The target, a nucleoside triphosphate/diphosphate phosphatase from Shouchella clausii: MSFPKEGSTIQIHSYKHNGKLHRIWEDTIVLKGTSKVVVAGNDRIIVREADGRNWRTREPAICYFDAEQWFNMICMLRADGIYYYCNLGTPFTWDEEALKYIDYDLDIKVYPDMTMKLLDEDEYELHSKLMKYPPELDVILRKSVDELISWIHQRKGPFAPQFVENWYERYLQYR

The starting minibinder, 70 residues long: MTETPEEAVERRMRELVRAFREFHRTGDFRGVGKAAGELFEAAKRAHGPYAMRAFAQALHEILSQVLREQ

Structure prediction before any mutation:
Amino acid sequence: MSFPKEGSTIQIHSYKHNGKLHRIWEDTIVLKGTSKVVVAGNDRIIVREADGRNWRTREPAICYFDAEQWFNMICMLRADGIYYYCNLGTPFTWDEEALKYIDYDLDIKVYPDMTMKLLDEDEYELHSKLMKYPPELDVILRKSVDELISWIHQRKGPFAPQFVENWYERYLQYR
Amino acid sequence: MTETPEEAVERRMRELVRAFREFHRTGDFRGVGKAAGELFEAAKRAHGPYAMRAFAQALHEILSQVLREQ
């Protein structure tokens, strides 16, 4: 089994339940690459959407992926603090080309003061019907929302003080 | 070396099913991640870009069957 190597530039690919490619983040630098956790950084990179549009990110971001959690997050460093965009989806896989996961629509946005908002429940309900999500998937995803909320309240993982700032300093050394 | 690309994909699919059953029992997704990566590589050699569809299809079927067997 291989893992993305520290210092390498990789892509991140998200897919939907039907196996179709949803979004690509280009030019992401691996800061920590293990079988359990990947931490990576990017800044002003191209993002490609399923409909063929692309755009460039405007802020630095630290990305966190966990092999045992059905969520990942993009931690964006803005002038007024760190915002966390947490995606509900499968744990990551790595295939020598890209870090990959299936996105299950639900997101949690976390503000610099640690308040949070669950987003896209209507999209989740629509996709669940259209792609016929199995009922056990909903059970897993709802438990994963609860786990993510617990991490936020405990300031665990990427929510820990200085975590994002420290990895960003490491990113600047590779950039 | 004696295995065809299609046989490699089929073997990796069986490994993915087994890994997911272990995940169901233990909660540790890492075996599924490893099996999926190996399936992606085999599927690319056999069929090009369809590896992720194979993984998504397998996940759908496994999750549907686990509920019926419990």

The binder's third helix lies along the target's Tyr15, His17 and Ile102, reaching the stretch from Lys132 to Leu137. Its second helix meets the target's Trp70, Thr93 and Lys100. Nothing here is tested at the bench: structures and binding effects alike are model predictions. Each variant is made from the current lead, initially the starting design, and compared with it.

## Position 28

Binder Asp28 sits in a loop, without steady target contact. What does changing aspartate 28 to glycine do?

Predicted affinity barely moves, so aspartate stays. Glycine also makes no steady contact, suggesting this side chain matters little.

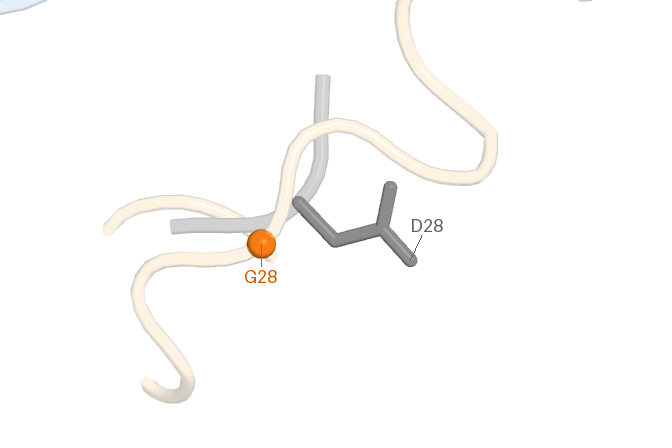
Aspartate 28 to glycine, old side chain gray and new orange, with no target residue (otherwise blue) close enough to draw. Dashes in these pictures mark polar contacts in a single prediction; the text goes by what most predictions agree on, which may be fewer bonds.

## Positions 33, 41 and 53

Binder Gly33 and Glu41, in the second helix, lack steady partners, while Arg53, in the third, touches target Gly19. What follows from glycine 33 to glutamate, glutamate 41 to arginine and arginine 53 to methionine together?

The variant is far less likely to bind, by the model, and is dropped. It cannot be placed reliably, and no single replacement can be blamed.

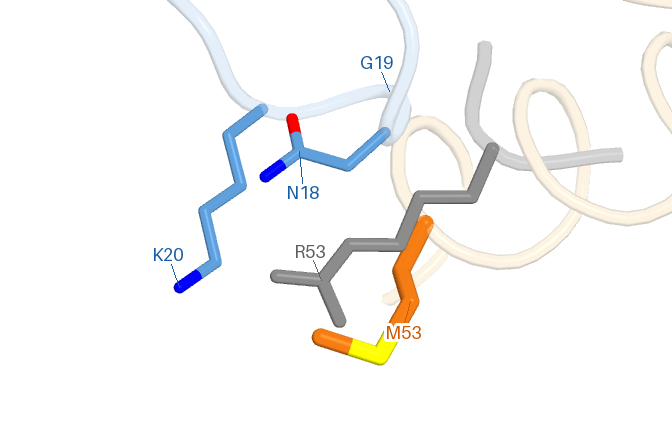
Arginine 53 to methionine, overlaid on the earlier pose near target Asn18, Gly19 and Lys20.

## Position 59

Leu59, in the binder's third helix, only grazes target Thr90 and Tyr104. How does leucine 59 to arginine fare?

Predicted affinity is much lower, and leucine stays. No dependable pose emerges; perhaps a long, charged side chain cannot fit this sheltered spot.

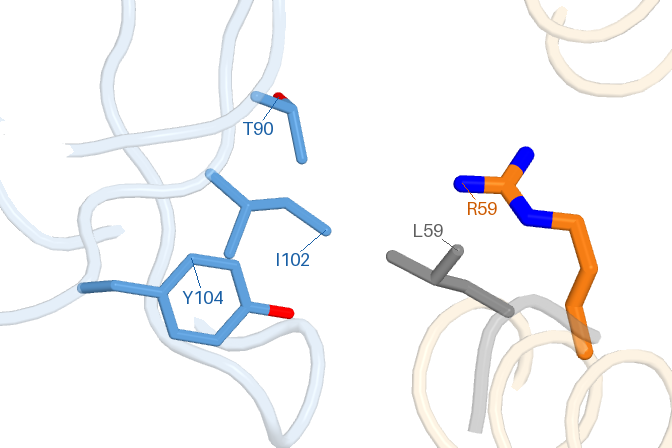
Leucine 59 to arginine, overlaid on the earlier pose near target Thr90, Ile102 and Tyr104.

## Position 60

Binder His60 hydrogen-bonds to target His17 and rests against Lys132 and Pro134. What comes of histidine 60 to tryptophan?

This is expected to hurt and is not kept. The pose is uncertain, but the larger ring may be unable to preserve the hydrogen bond.

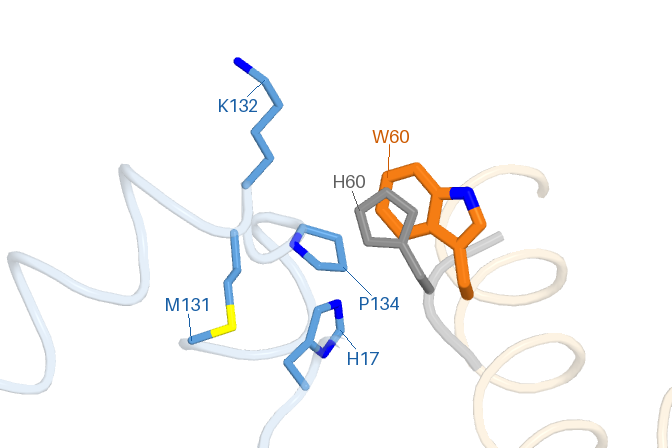
Histidine 60 to tryptophan, beside target His17, Met131, Lys132 and Pro134.

## Position 52

Met52, in the binder's third helix, lies against target Tyr15 and Ile102. What about methionine 52 to serine?

By the model, binding becomes far less likely, so methionine remains. No trustworthy pose results, though serine is probably too short and polar to cover this hydrophobic patch.

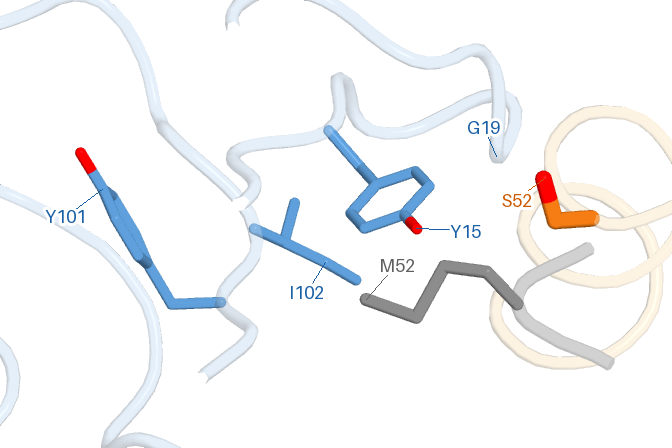
Methionine 52 to serine, overlaid on the earlier pose near target Tyr15, Gly19 and Ile102.

## Position 29

Phe29, in the binder's second helix, leans on target Trp70. Where does phenylalanine 29 to valine take us?

Predicted affinity is higher, making this the current lead. Valine only brushes Trp70 and its surroundings, but binder Phe23 now reaches target Val139 and Ile140. Removing bulk may let the neighboring helix settle closer.

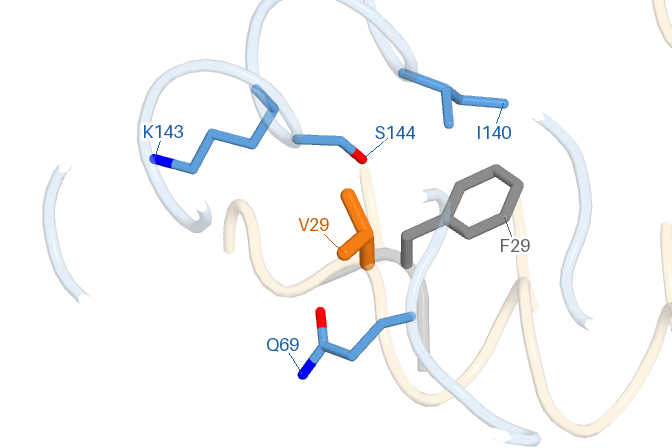
Phenylalanine 29 to valine, near target Gln69, Ile140, Lys143 and Ser144.

## Position 67

Near the binder's end, Leu67 touches target Glu136. What should we expect from leucine 67 to serine?

It is expected to help greatly and joins the current lead. Serine meets target Pro135 and hydrogen-bonds to the Glu136 backbone, while binder Phe20 gains contact with target Trp70, and binder Val66 with Glu136. A small hydroxyl group plausibly suits the exposed backbone where a target helix begins.

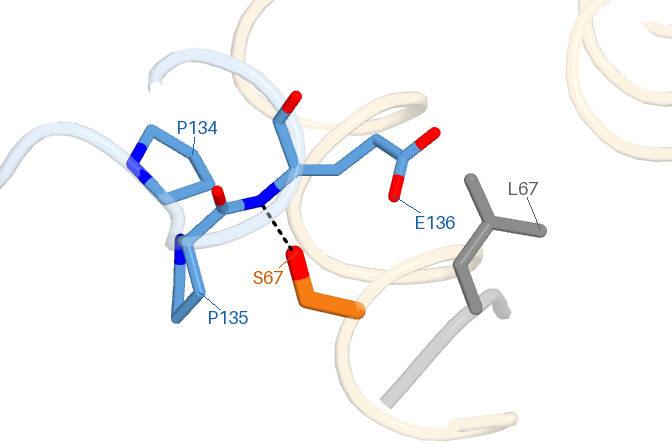
Leucine 67 to serine, beside target Pro134, Pro135 and Glu136.

## Position 62

Ile62, in the binder's third helix, has no steady target partner. Does isoleucine 62 to valine matter?

The variant is more likely to bind, by the model, and becomes the current lead. Valine has no steady partner either, so the contacts leave this unexplained.

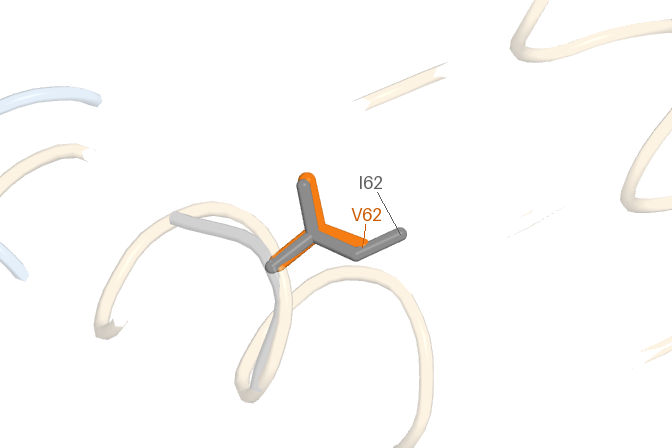
Isoleucine 62 to valine, with no target residue close enough to draw.

## Positions 40, 44 and 56

Binder Phe40 touches target Thr93 and Asp95; binder Lys44 bonds to the target's Trp94 backbone and Glu96; binder Ala56 skims the target's His17 loop. What happens with phenylalanine 40 to leucine, lysine 44 to tryptophan and alanine 56 to tyrosine?

Predicted affinity is far lower, and none is kept. Leucine loses Asp95, tryptophan forfeits the Glu96 salt bridge while bonding to the Asp95 backbone, and tyrosine presses on the loop. Crowding or lost packing could be responsible, but the effects cannot be separated.

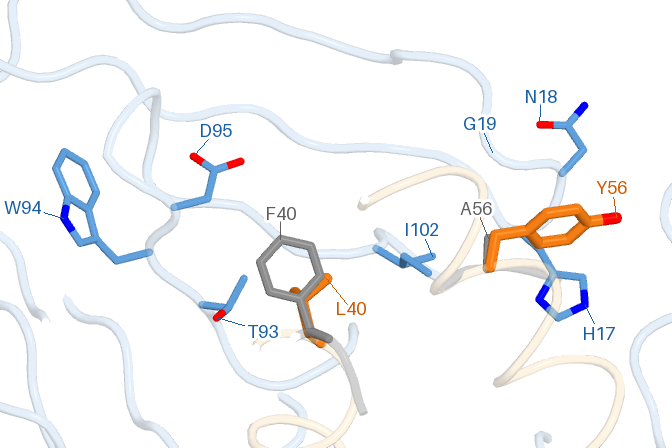
Alanine 56 to tyrosine and phenylalanine 40 to leucine, near target His17, Asn18, Gly19, Thr93 and Asp95.

## Position 52 again

Binder Met52 now touches target Lys100 as well as Tyr15 and Ile102. How does methionine 52 to serine fare here?

Again it is expected to hurt badly, and methionine stays. Serine keeps Tyr15 and hydrogen-bonds to the target's Gly19 backbone, but loses Lys100 and Ile102. The new bond apparently cannot repay the lost packing.

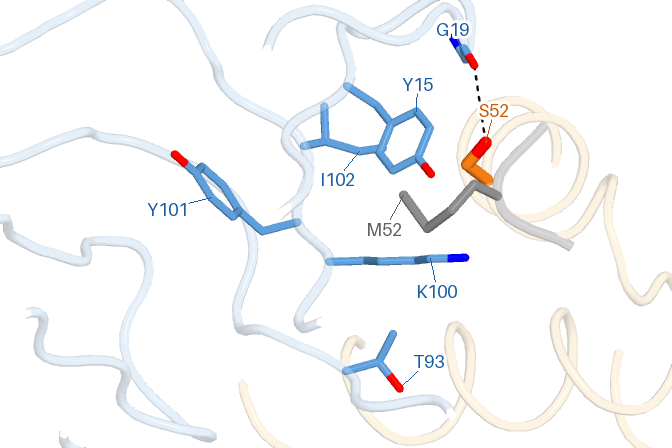
Methionine 52 to serine, near target Tyr15, Gly19, Lys100 and Ile102.

## Position 60 again

Binder His60 still hydrogen-bonds to target His17, nestling against it and Pro134. What does histidine 60 to tyrosine bring?

Predicted affinity is lower, so histidine remains. Tyrosine touches both partners but lacks the hydrogen bond. Together with the tryptophan result, this suggests histidine's size and bonding geometry matter.

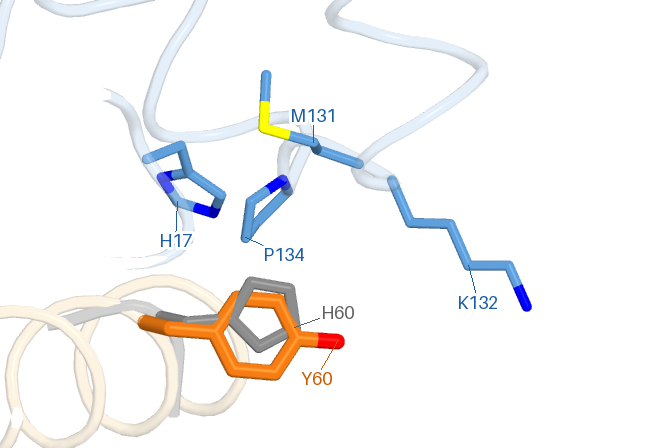
Histidine 60 to tyrosine, beside target His17, Met131, Lys132 and Pro134.

## Positions 8, 15 and 64

Binder Ala8 and Glu15, in the first helix, lack steady contacts, and Ser64 grazes target Pro134. What about alanine 8 to glutamate, glutamate 15 to alanine and serine 64 to threonine?

Binding is about as likely, by the model, and the current lead stands. Their contacts are unchanged, probably because all three lie outside the interface's core.

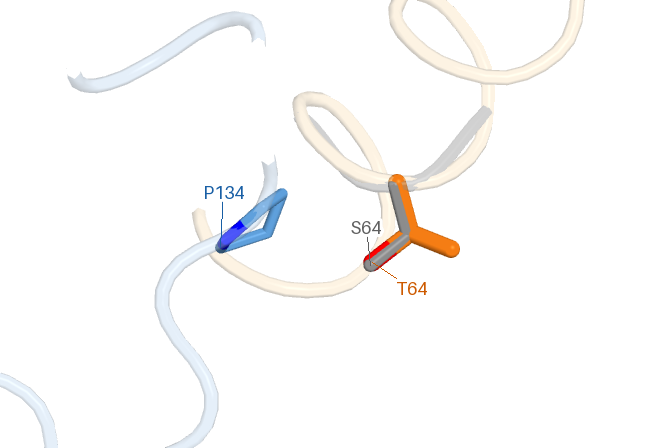
Serine 64 to threonine, beside target Pro134.

## Position 63

Binder Leu63 sits against target Pro134, Glu136 and Leu137. What is the effect of leucine 63 to phenylalanine?

Predicted affinity is essentially unchanged, and leucine stays. The ring additionally reaches target Trp70 and Ile140, but binder Phe20 loses Trp70, so gains and losses may cancel.

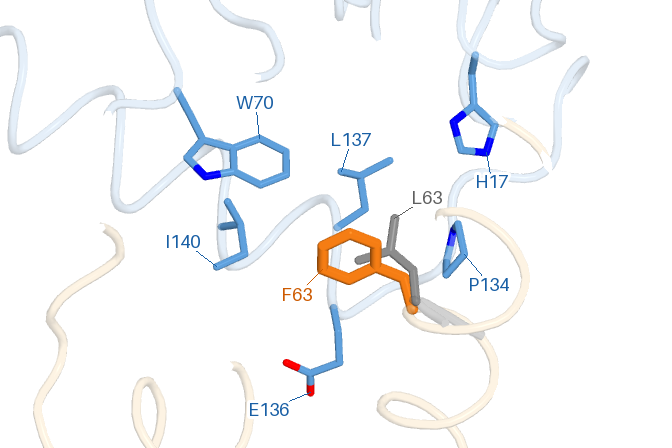
Leucine 63 to phenylalanine, among target Trp70, Pro134, Glu136, Leu137 and Ile140.

## Positions 32, 53 and 55

Binder Val32 touches target Trp70 and Ile140, binder Arg53 now skims target Gly19, and binder Phe55 meets target Ile102. How do valine 32 to proline, arginine 53 to glutamate and phenylalanine 55 to tyrosine fare?

Together they are expected to help, and all enter the current lead. Proline keeps only Ile140, while the other two retain their predecessors' contacts. Binder Val29 now rests on target Trp70 and Lys143, its backbone hydrogen-bonding to Trp70. The second helix may sit more snugly, though no replacement can claim the credit alone.

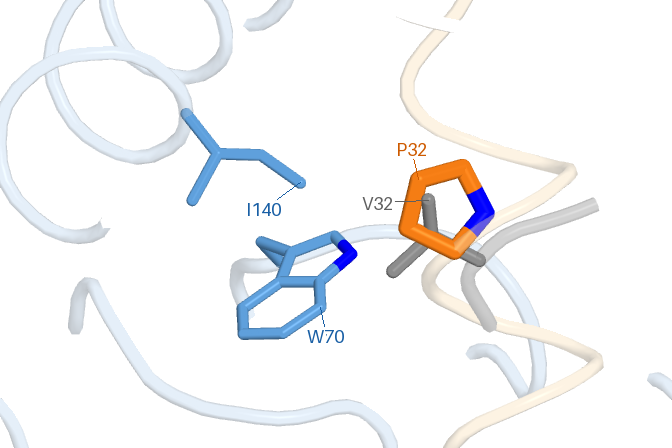
Valine 32 to proline, near target Trp70 and Ile140.

## Position 44

Binder Lys44 hydrogen-bonds to the target's Ser2 and Trp94 backbone, touches Asp95 and forms a salt bridge with Glu96. What follows from lysine 44 to glutamate?

Predicted affinity holds roughly steady, and lysine stays. Glutamate loses those bonds and puts like charge beside Asp95. Perhaps exposure to water softens both attraction and repulsion here.

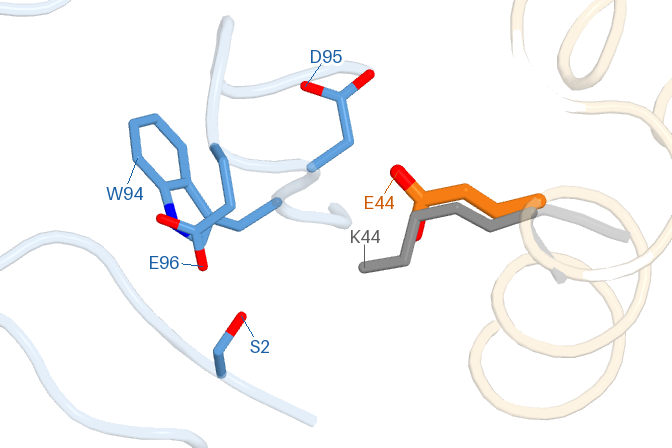
Lysine 44 to glutamate, near target Ser2, Trp94, Asp95 and Glu96.

## Position 44 again

Starting from those same bonds to target Ser2, Trp94 and Glu96, what does lysine 44 to glutamine do?

It is expected neither to help nor to hurt, leaving the current lead in place. Glutamine keeps only the Asp95 contact, again suggesting that lysine's bonds add little overall.

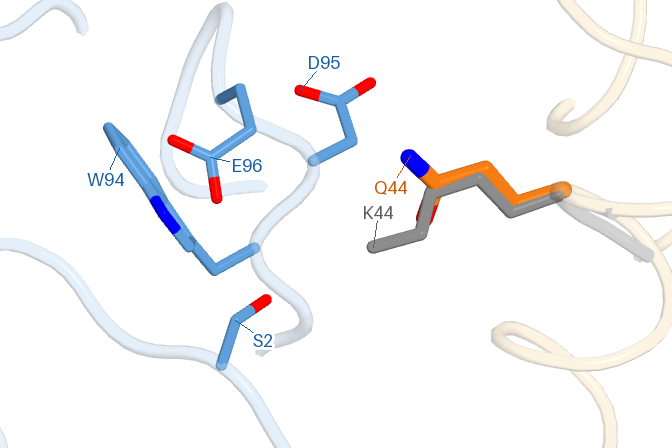
Lysine 44 to glutamine, near target Ser2, Trp94, Asp95 and Glu96.

## What this target wants

The best design overall: MTETPEEAVERRMRELVRAFREFHRTGDVRGPGKAAGELFEAAKRAHGPYAMEAYAQALHEVLSQVSREQ

It carries Val29, Pro32, Glu53, Tyr55, Val62 and Ser67, and its predicted affinity is far higher than the starting design's, with a confidently modelled interface.

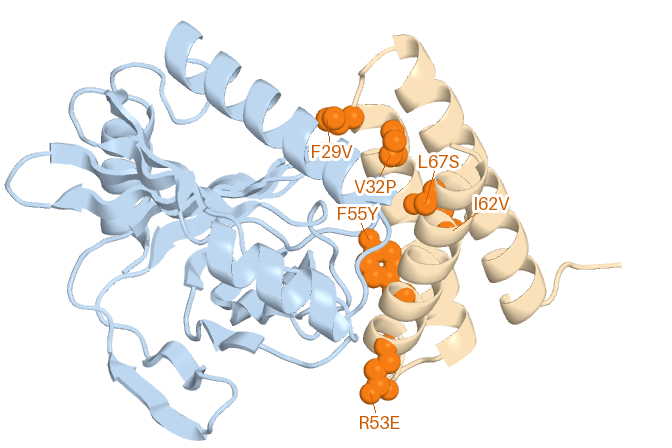
The final complex, target pale blue and binder pale orange, with side chains that differ from the start as orange spheres.

Along the binder's third helix, the predictions favor a long hydrophobic side chain at 52 against target Tyr15 and Ile102, leucine over arginine at 59, histidine at 60 bonding to target His17, and a small hydrogen-bonding residue at 67 for the target's Glu136 backbone. Position 63 accepts leucine or phenylalanine. Around target Trp70 and Ile140, they favor compact valine at binder position 29, with binder Phe20 and Phe23 supplying aromatic packing. Binder Pro32, Glu53 and Tyr55 are supported only as a group, and Val62 without an evident reason.

Binder position 44 tolerates positive, neutral or negative polar side chains, a reminder that a visible bond need not add predicted affinity. The predictions argue against serine at 52, arginine at 59, larger rings at 60, and a return to bulky hydrophobic residues at 29 or 67.